Scientist: The surface our binder covers is a helix and its neighbouring loops on YcnK, a putative HTH-type transcriptional repressor from Brochothrix thermosphacta.

The target sequence is: MLKEERHKLILNELDATGLFDLKAFSRAYEMSEMTLYRDLQYLETTGKLIRISGGAKLLPIDSCVVCHKQPQSKRQRITLHLISGVEKKACCAHCALIYLEKHMKEVQQILGTDFLMDTTVNVKRANFVIGANLPHFCCDPSVYLFSECKIATQFTKGFGGRVLSLEKAIEEVSEVMSCCKHTKK

The starting minibinder, 67 residues long, is: SNAYYKHFENFDDDEDLQETFNLLMKYMPEEYLELLEMAKKEGPPKYHEKADRLIEKARKIIEEQNQ

Modelled complex:
């Protein structure tokens, strides 16, 4: 079976049912699980699916590019415009920072909303509040986005946390997301 | 972990908390009221009376702004 034909069959099953069972498909079409695993790795890069244990699932159009959850609030949602012309969403500034850590050079523009003023913010030039003692948004740690440093600073006086630049915020979020100990030696 | 119920507990004695309240009431009064109500709901019950006092203060300010 040709690679393009195989990929169409995988995507058709996803579109029909929302799920892809790797072992069942491997048996039905007499294909190696390794071949299908590589196909799912490639197709995941297209943004239409996410790999899960035993296969893949269809991603909804507005799902977060990082955590794959549906956004809880349009006010928190981040829009990424890639140099390729593709548009992606992050459910919040936390996931936007994770995406930027890996893909900064691919992102032409990234827009969010100032938490306080409800105005459009260029995420690359924003102020990030992390560690504020408020109810969680969709991700831990919750990240609050501000256009002005003075306003972010005053917010932290009331709710705790730290005001960070983009580079420091990326470092902070990446360190927290590392659940496994990393041994350099 | 203590910042939002600290906001309710120490408000009368903490100028930074009062300035934060005034700032948020200036720029996002309705959203801040919702945030205060959410913080009350998620916080320890022993702070609910102080939270209600601050929520009522915010409601009065919003009513005055709408007149």
């Amino acid at each position: 079976m040709l690679k393009e034909e195989r990929h169409k069959l995988i995507l058709n099953e996803l579109d029909a049912t929302g799920l892809f069972d790797l072992k069942a498909f491997s048996r039905a079409y007499e294909m190696s699980e390794m071949t299908l695993y590589r196909d799912l790795q490639y197709l995941e890069t297209t943004g239409k699916l996410i790999r899960i244990s035993g296969g893949a699932k269809l991603l909804p159009i507005d799902s977060c590019v990082v955590c794959h959850k549906q956004p809880q609030s349009k006010r928190q949602r981040i829009t990424l415009h890639l140099i390729s012309g593709v548009e992606k969403k992050a459910c919040c500034a936390h996931c936007a920072l994770i995406y930027l850590e890996k893909h900064m050079k691919e992102v032409q523009q990234i827009l969010g909303t100032d938490f306080l003023m409800d105005t459009t913010v260029n995420v690359k030039r924003a102020n990030f509040v992390i560690g504020a003692n408020l109810p969680h948004f969709c991700c831990d740690p919750s990240v609050y986005l501000f256009s002005e440093c003075k306003i972010a600073t005053q917010f932290t006086k009331g709710f705790g946390g730290r005001v960070l630049s983009l580079e420091k915020a990326i470092e902070e979020v990446s360190e927290v997301m590392s659940c496994c100990k990393h041994t350099k030696k | 972990s203590n910042a939002y119920y600290k906001h309710f507990e120490n408000f009368d004695d903490d100028e930074d908390l009062q300035e934060t309240f005034n700032l948020l009431m200036k720029y996002m009064p309705e959203e801040y009221l919702e945030l205060l109500e959410m913080a009350k709901k998620e916080g320890p019950p022993k702070y609910h009376e102080k939270a209600d006092r601050l929520i009522e203060k915010a409601r009065k300010i919003i009513e005055e702004q709408n007149q």

How do they meet?

Colleague: Every structure and binding outcome here is computed, not measured. The binder's second helix lays L23, L24 and Y27 against a hydrophobic patch that includes the target's L116, M117, I151 and F159. Binder D16 forms a salt bridge with target K157, and the first and third helices add contacts alongside.

Scientist: What does E34K do?

Colleague: It comes out about level in the prediction, so we keep the starting design. Neither side chain at this third-helix position holds a steady target contact, which may be why reversing the charge matters little.

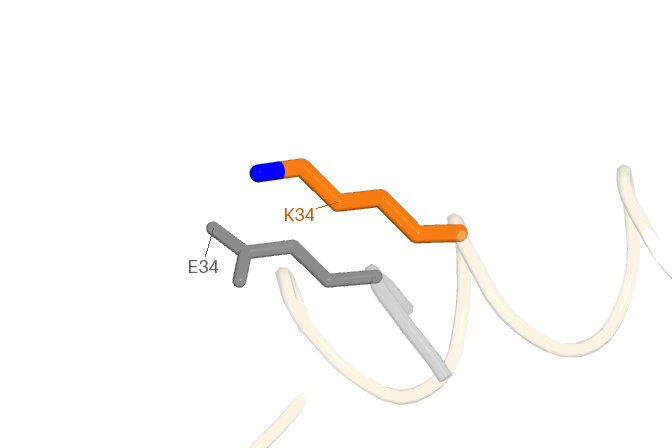
E34K, with no target residue near enough to draw; close-ups show old side chains in gray, new ones in orange and target residues in blue. Each close-up shows one of several predicted models, with close polar atoms joined by dashes; the text follows the consensus of the predictions, so the two can differ.

Scientist: And N10I with L35R?

Colleague: That variant is predicted to bind much more tightly and becomes the best design so far. In the third helix, L35 only grazes the target's F115 and L134, whereas R35 rests against L134 and hydrogen-bonds to the backbone of P135. Arginine suits such a spot, with a long stem for packing and a polar tip for bonding. Position 10, in the first helix, has no steady contact either way, but we can't separate the two mutations' effects.

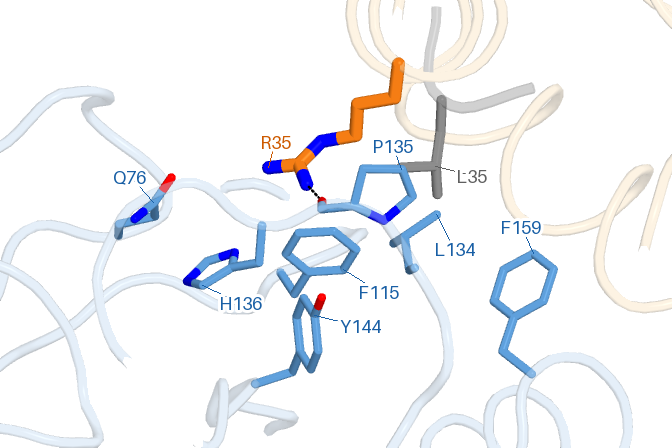
L35R among target residues including F115, L134, P135 and F159.

Scientist: How about D16W and E19L, in the second helix?

Colleague: They come out far behind in the prediction, with no reliable placement on the target. D16 was touching target K157, and E19 target Q154. Swapping both acids for hydrophobic side chains plausibly suits this polar edge poorly.

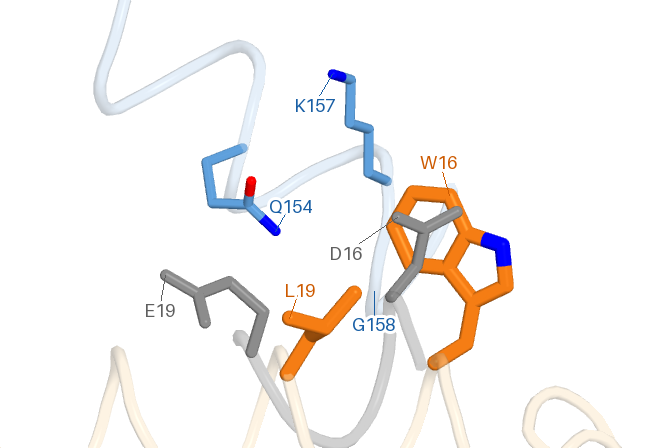
D16W and E19L overlaid on the earlier pose, near target Q154, K157 and G158.

Scientist: What happens with M28L and P44D?

Colleague: The pair is predicted to bind more tightly, and both carry forward. In the loop after the second helix, M28 touched the target's F115 and L116, while L28 touches L116 and F159. Loop position 44 has no steady contact before or after. The pose also shifts: binder E19 gains a salt bridge to target K150, and Y4 trades its contacts with target L134 and F159 for a hydrogen bond to the G160 backbone. Branched leucine may fit the patch better, though neither mutation is tested alone.

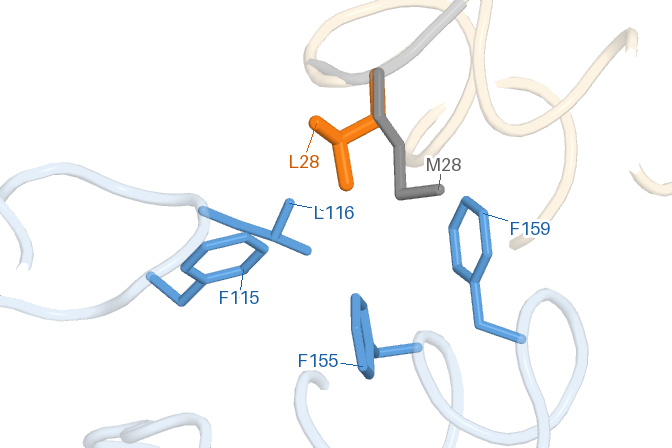
M28L, with the old binder overlaid on the new pose, beside target F115, L116, F155 and F159.

Scientist: What about R53E, in the fourth helix?

Colleague: It is predicted to bind far more weakly than the best design so far, and its pose is uncertain. R53 has no steady target contact, so the interface doesn't explain this. Reversing the charge might disturb the binder's own fold.

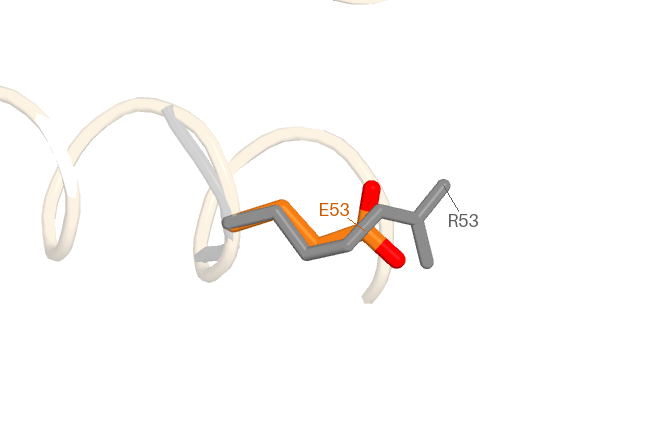
R53E overlaid on the earlier pose, with no target residue within drawing range.

Scientist: And D16L by itself?

Colleague: It falls far behind in the prediction. Leucine can't keep aspartate's salt bridge to target K157, and the binder shifts so that L16 meets target L116 instead. The bridge from binder E19 to K150 goes too. I infer that D16 helps hold the helix in position.

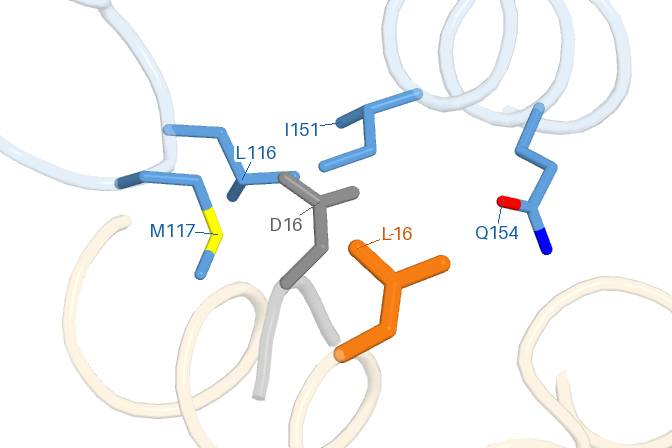
D16L, with the old binder overlaid on the new pose, near target L116, M117, I151 and Q154.

Scientist: Does A3P change anything?

Colleague: Predicted binding is about the same, and we keep alanine. Neither residue steadily touches the target, although neighbouring Y4 loses its hydrogen bond to target G160. Proline is often tolerated at the start of a helix.

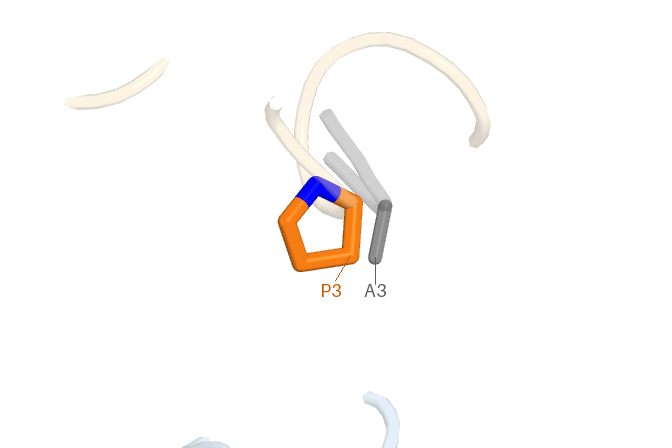
A3P, with no target residue close enough to show.

Scientist: How do L17F and L23Q fare?

Colleague: Together they are predicted to bind much more weakly, with no dependable pose. L17 only brushed target K157, but L23 sat against L116, I151 and Q154. A polar amide in that largely hydrophobic spot is a likely cost, though the bulkier F17 could contribute.

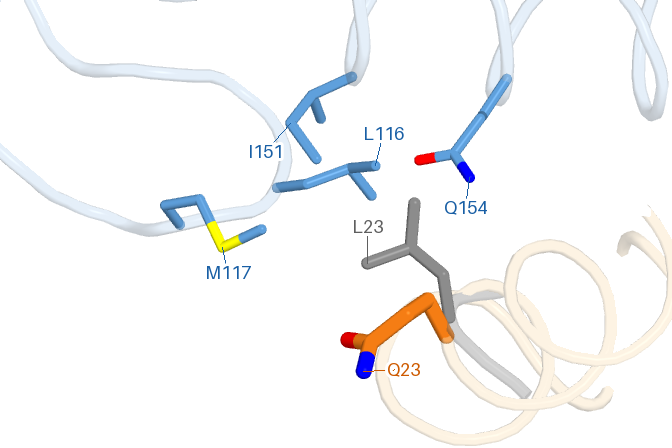
L23Q overlaid on the earlier pose, facing target L116, M117, I151 and Q154.

Scientist: And Y4H with E19R?

Colleague: The prediction puts that variant far behind and can't place it with confidence. Y4 was hydrogen-bonded to the target's G160 backbone, and E19 paired with K150. Histidine has less reach than tyrosine, and arginine would face a like charge, so either could hurt.

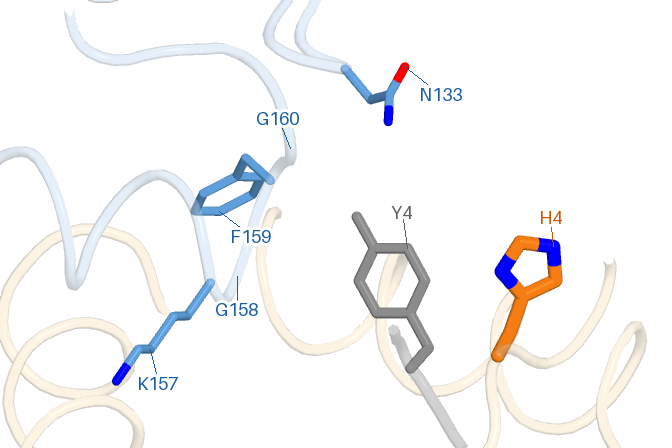
Y4H overlaid on the earlier pose, near target N133, F159 and G160.

Scientist: What do L24Q and R35I do?

Colleague: They are predicted to bind far more weakly, and the docking becomes unreliable. In the best design so far, L24 nestles against the target's F155 and F159, and R35 lies along N133 and F159. Glutamine is a poor partner for those rings, and isoleucine lacks arginine's length and polar tip. Their shares of the loss are unknown.

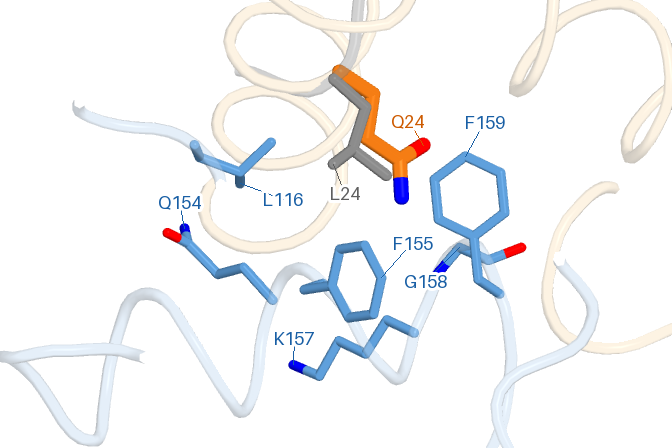
L24Q overlaid on the earlier pose, beside target residues including L116, F155 and F159.

Scientist: How about E19H and Y27W?

Colleague: This pair comes out far behind in the prediction, without a trustworthy pose. Mostly neutral histidine can't replace E19's salt bridge to target K150. Y27 covered the target's L116 and M117, where tryptophan stays aromatic but may be too large.

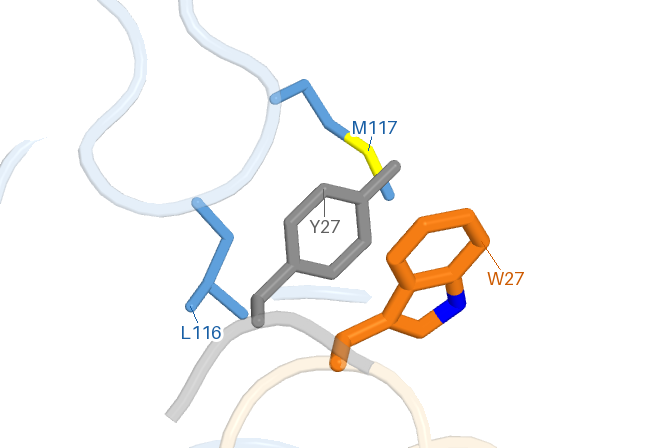
Y27W overlaid on the earlier pose, next to target L116 and M117.

Scientist: What of L17V with E19D?

Colleague: That variant is predicted to bind much more weakly. V17 loses leucine's faint contact with target K157, and D19 merely skims Q154, with no bridge to K150. Aspartate keeps the charge but is a carbon shorter, so reach may matter. Both replacements also favor helices less.

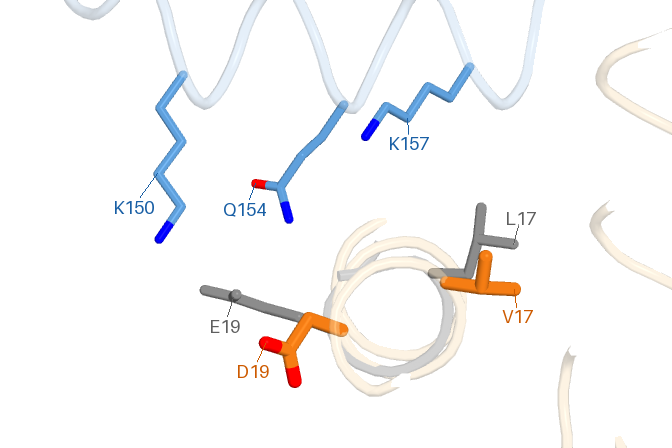
E19D and L17V near target K150, Q154 and K157.

Scientist: And Y27I with Y32T?

Colleague: They land far behind in the prediction. I27 keeps target L116 but loses M117. In the third helix, Y32 lay over G158 and F159, while T32 hardly reaches F159. Binder L28 also leaves L116. Smaller side chains seem to cover the patch less well, despite new contacts from binder I10 and F11 to target K157.

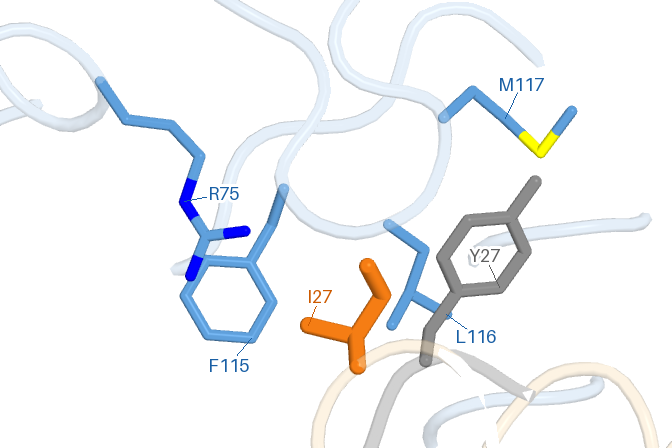
Y27I with target R75, F115, L116 and M117.

Scientist: What happens with E19Q and L24E?

Colleague: The variant is predicted to bind far more weakly, and its placement is doubtful. Q19 lacks the charge that paired with target K150, while E24 would put a charge against F155 and F159, where shedding its water is costly.

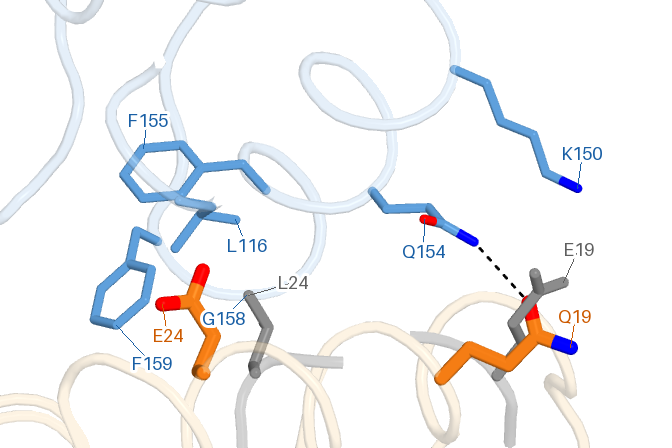
L24E and E19Q with target residues including K150, F155 and F159.

Scientist: How do D16E and L23K compare?

Colleague: They come out far behind in the prediction, which settles on no convincing pose. Glutamate could in principle still pair with target K157, so I suspect the lysine, which brings a charge to leucine's place against L116 and I151. The pair can't establish that.

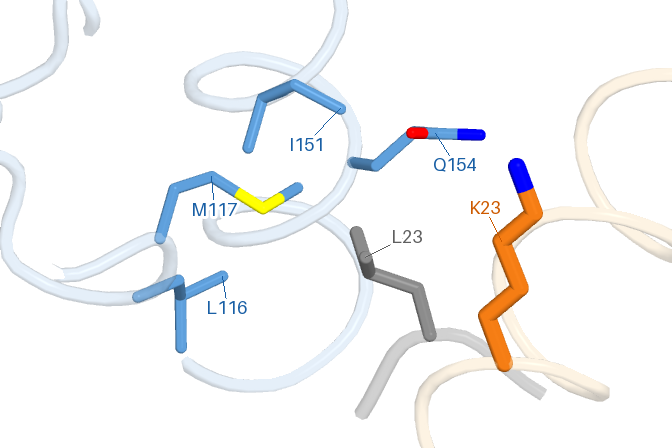
L23K overlaid on the earlier pose, facing target L116, M117, I151 and Q154.

Scientist: What about A39V, in the third helix?

Colleague: It is predicted to bind more tightly and becomes the best design so far. Neither alanine nor valine steadily touches the target, so the effect looks indirect. Binder I10 and F11 gain contact with target K157, and R35 leaves N133 and hydrogen-bonds to the G158 backbone, while Y4 loses its bond to G160. Valine may adjust how the binder's helices sit together.

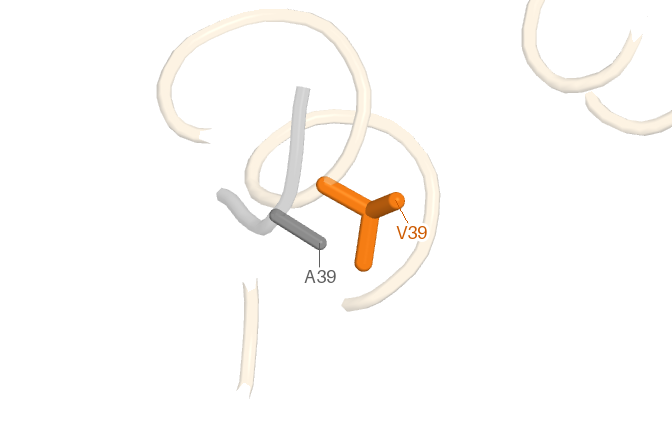
A39V, with no target residue near enough to appear.

Scientist: And N22D with R53E?

Colleague: That variant is predicted to bind much more weakly, with an unresolved pose. Neither N22, in the second helix, nor R53 had a steady target contact. R53E alone gave a similar loss earlier, so this says little about N22D.

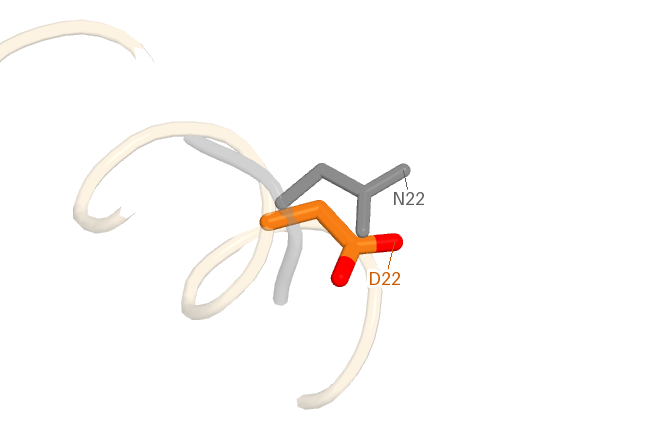
N22D, with no target residue within drawing range.

Scientist: What about D12E with R53E?

Colleague: It comes out far behind in the prediction and can't be placed reliably. D12, in a loop, only grazed target K157, and glutamate preserves its charge. R53E could again account for the loss.

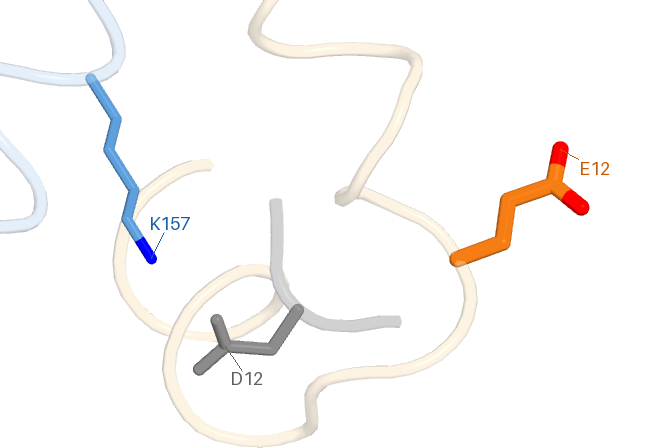
D12E overlaid on the earlier pose, near target K157.

Scientist: Which design is best overall?

Colleague: The one carrying N10I, M28L, L35R, A39V and P44D. It is predicted to bind much more tightly than the start, with a confidently modelled interface.

Its sequence is: SNAYYKHFEIFDDDEDLQETFNLLMKYLPEEYLERLEMVKKEGDPKYHEKADRLIEKARKIIEEQNQ

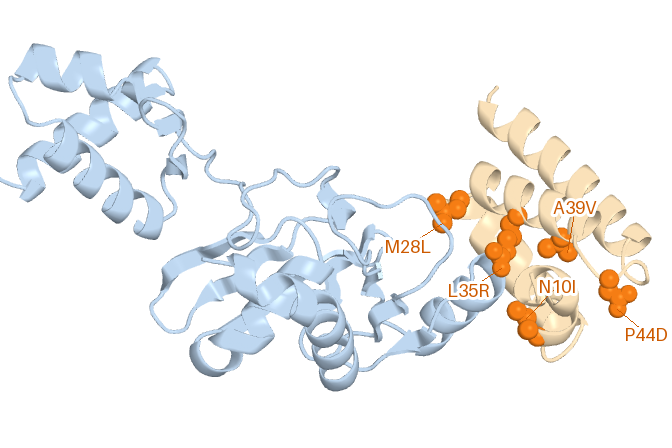
The final complex, with the target pale blue, the binder pale orange and side chains that differ from the start as orange spheres.

Scientist: So what does this target want from a binder?

Colleague: The predictions favor a hydrophobic center: binder leucines at 23, 24 and 28 and tyrosines at 27 and 32, covering the target's L116, M117, I151, F155 and F159. At the edge they favor acids, with D16 facing target K157 and the longer E19 reaching K150. Binder R35 adds a hydrogen bond to the target backbone, and I10 and F11 lean on K157. Away from the interface, they favor V39 and keeping R53.

They disfavor polar or charged residues at 23 and 24, resizing the tyrosines, removing the edge acids or shortening E19. Most of those warnings rest on paired mutations, so the clearest single changes to avoid are D16L and R53E.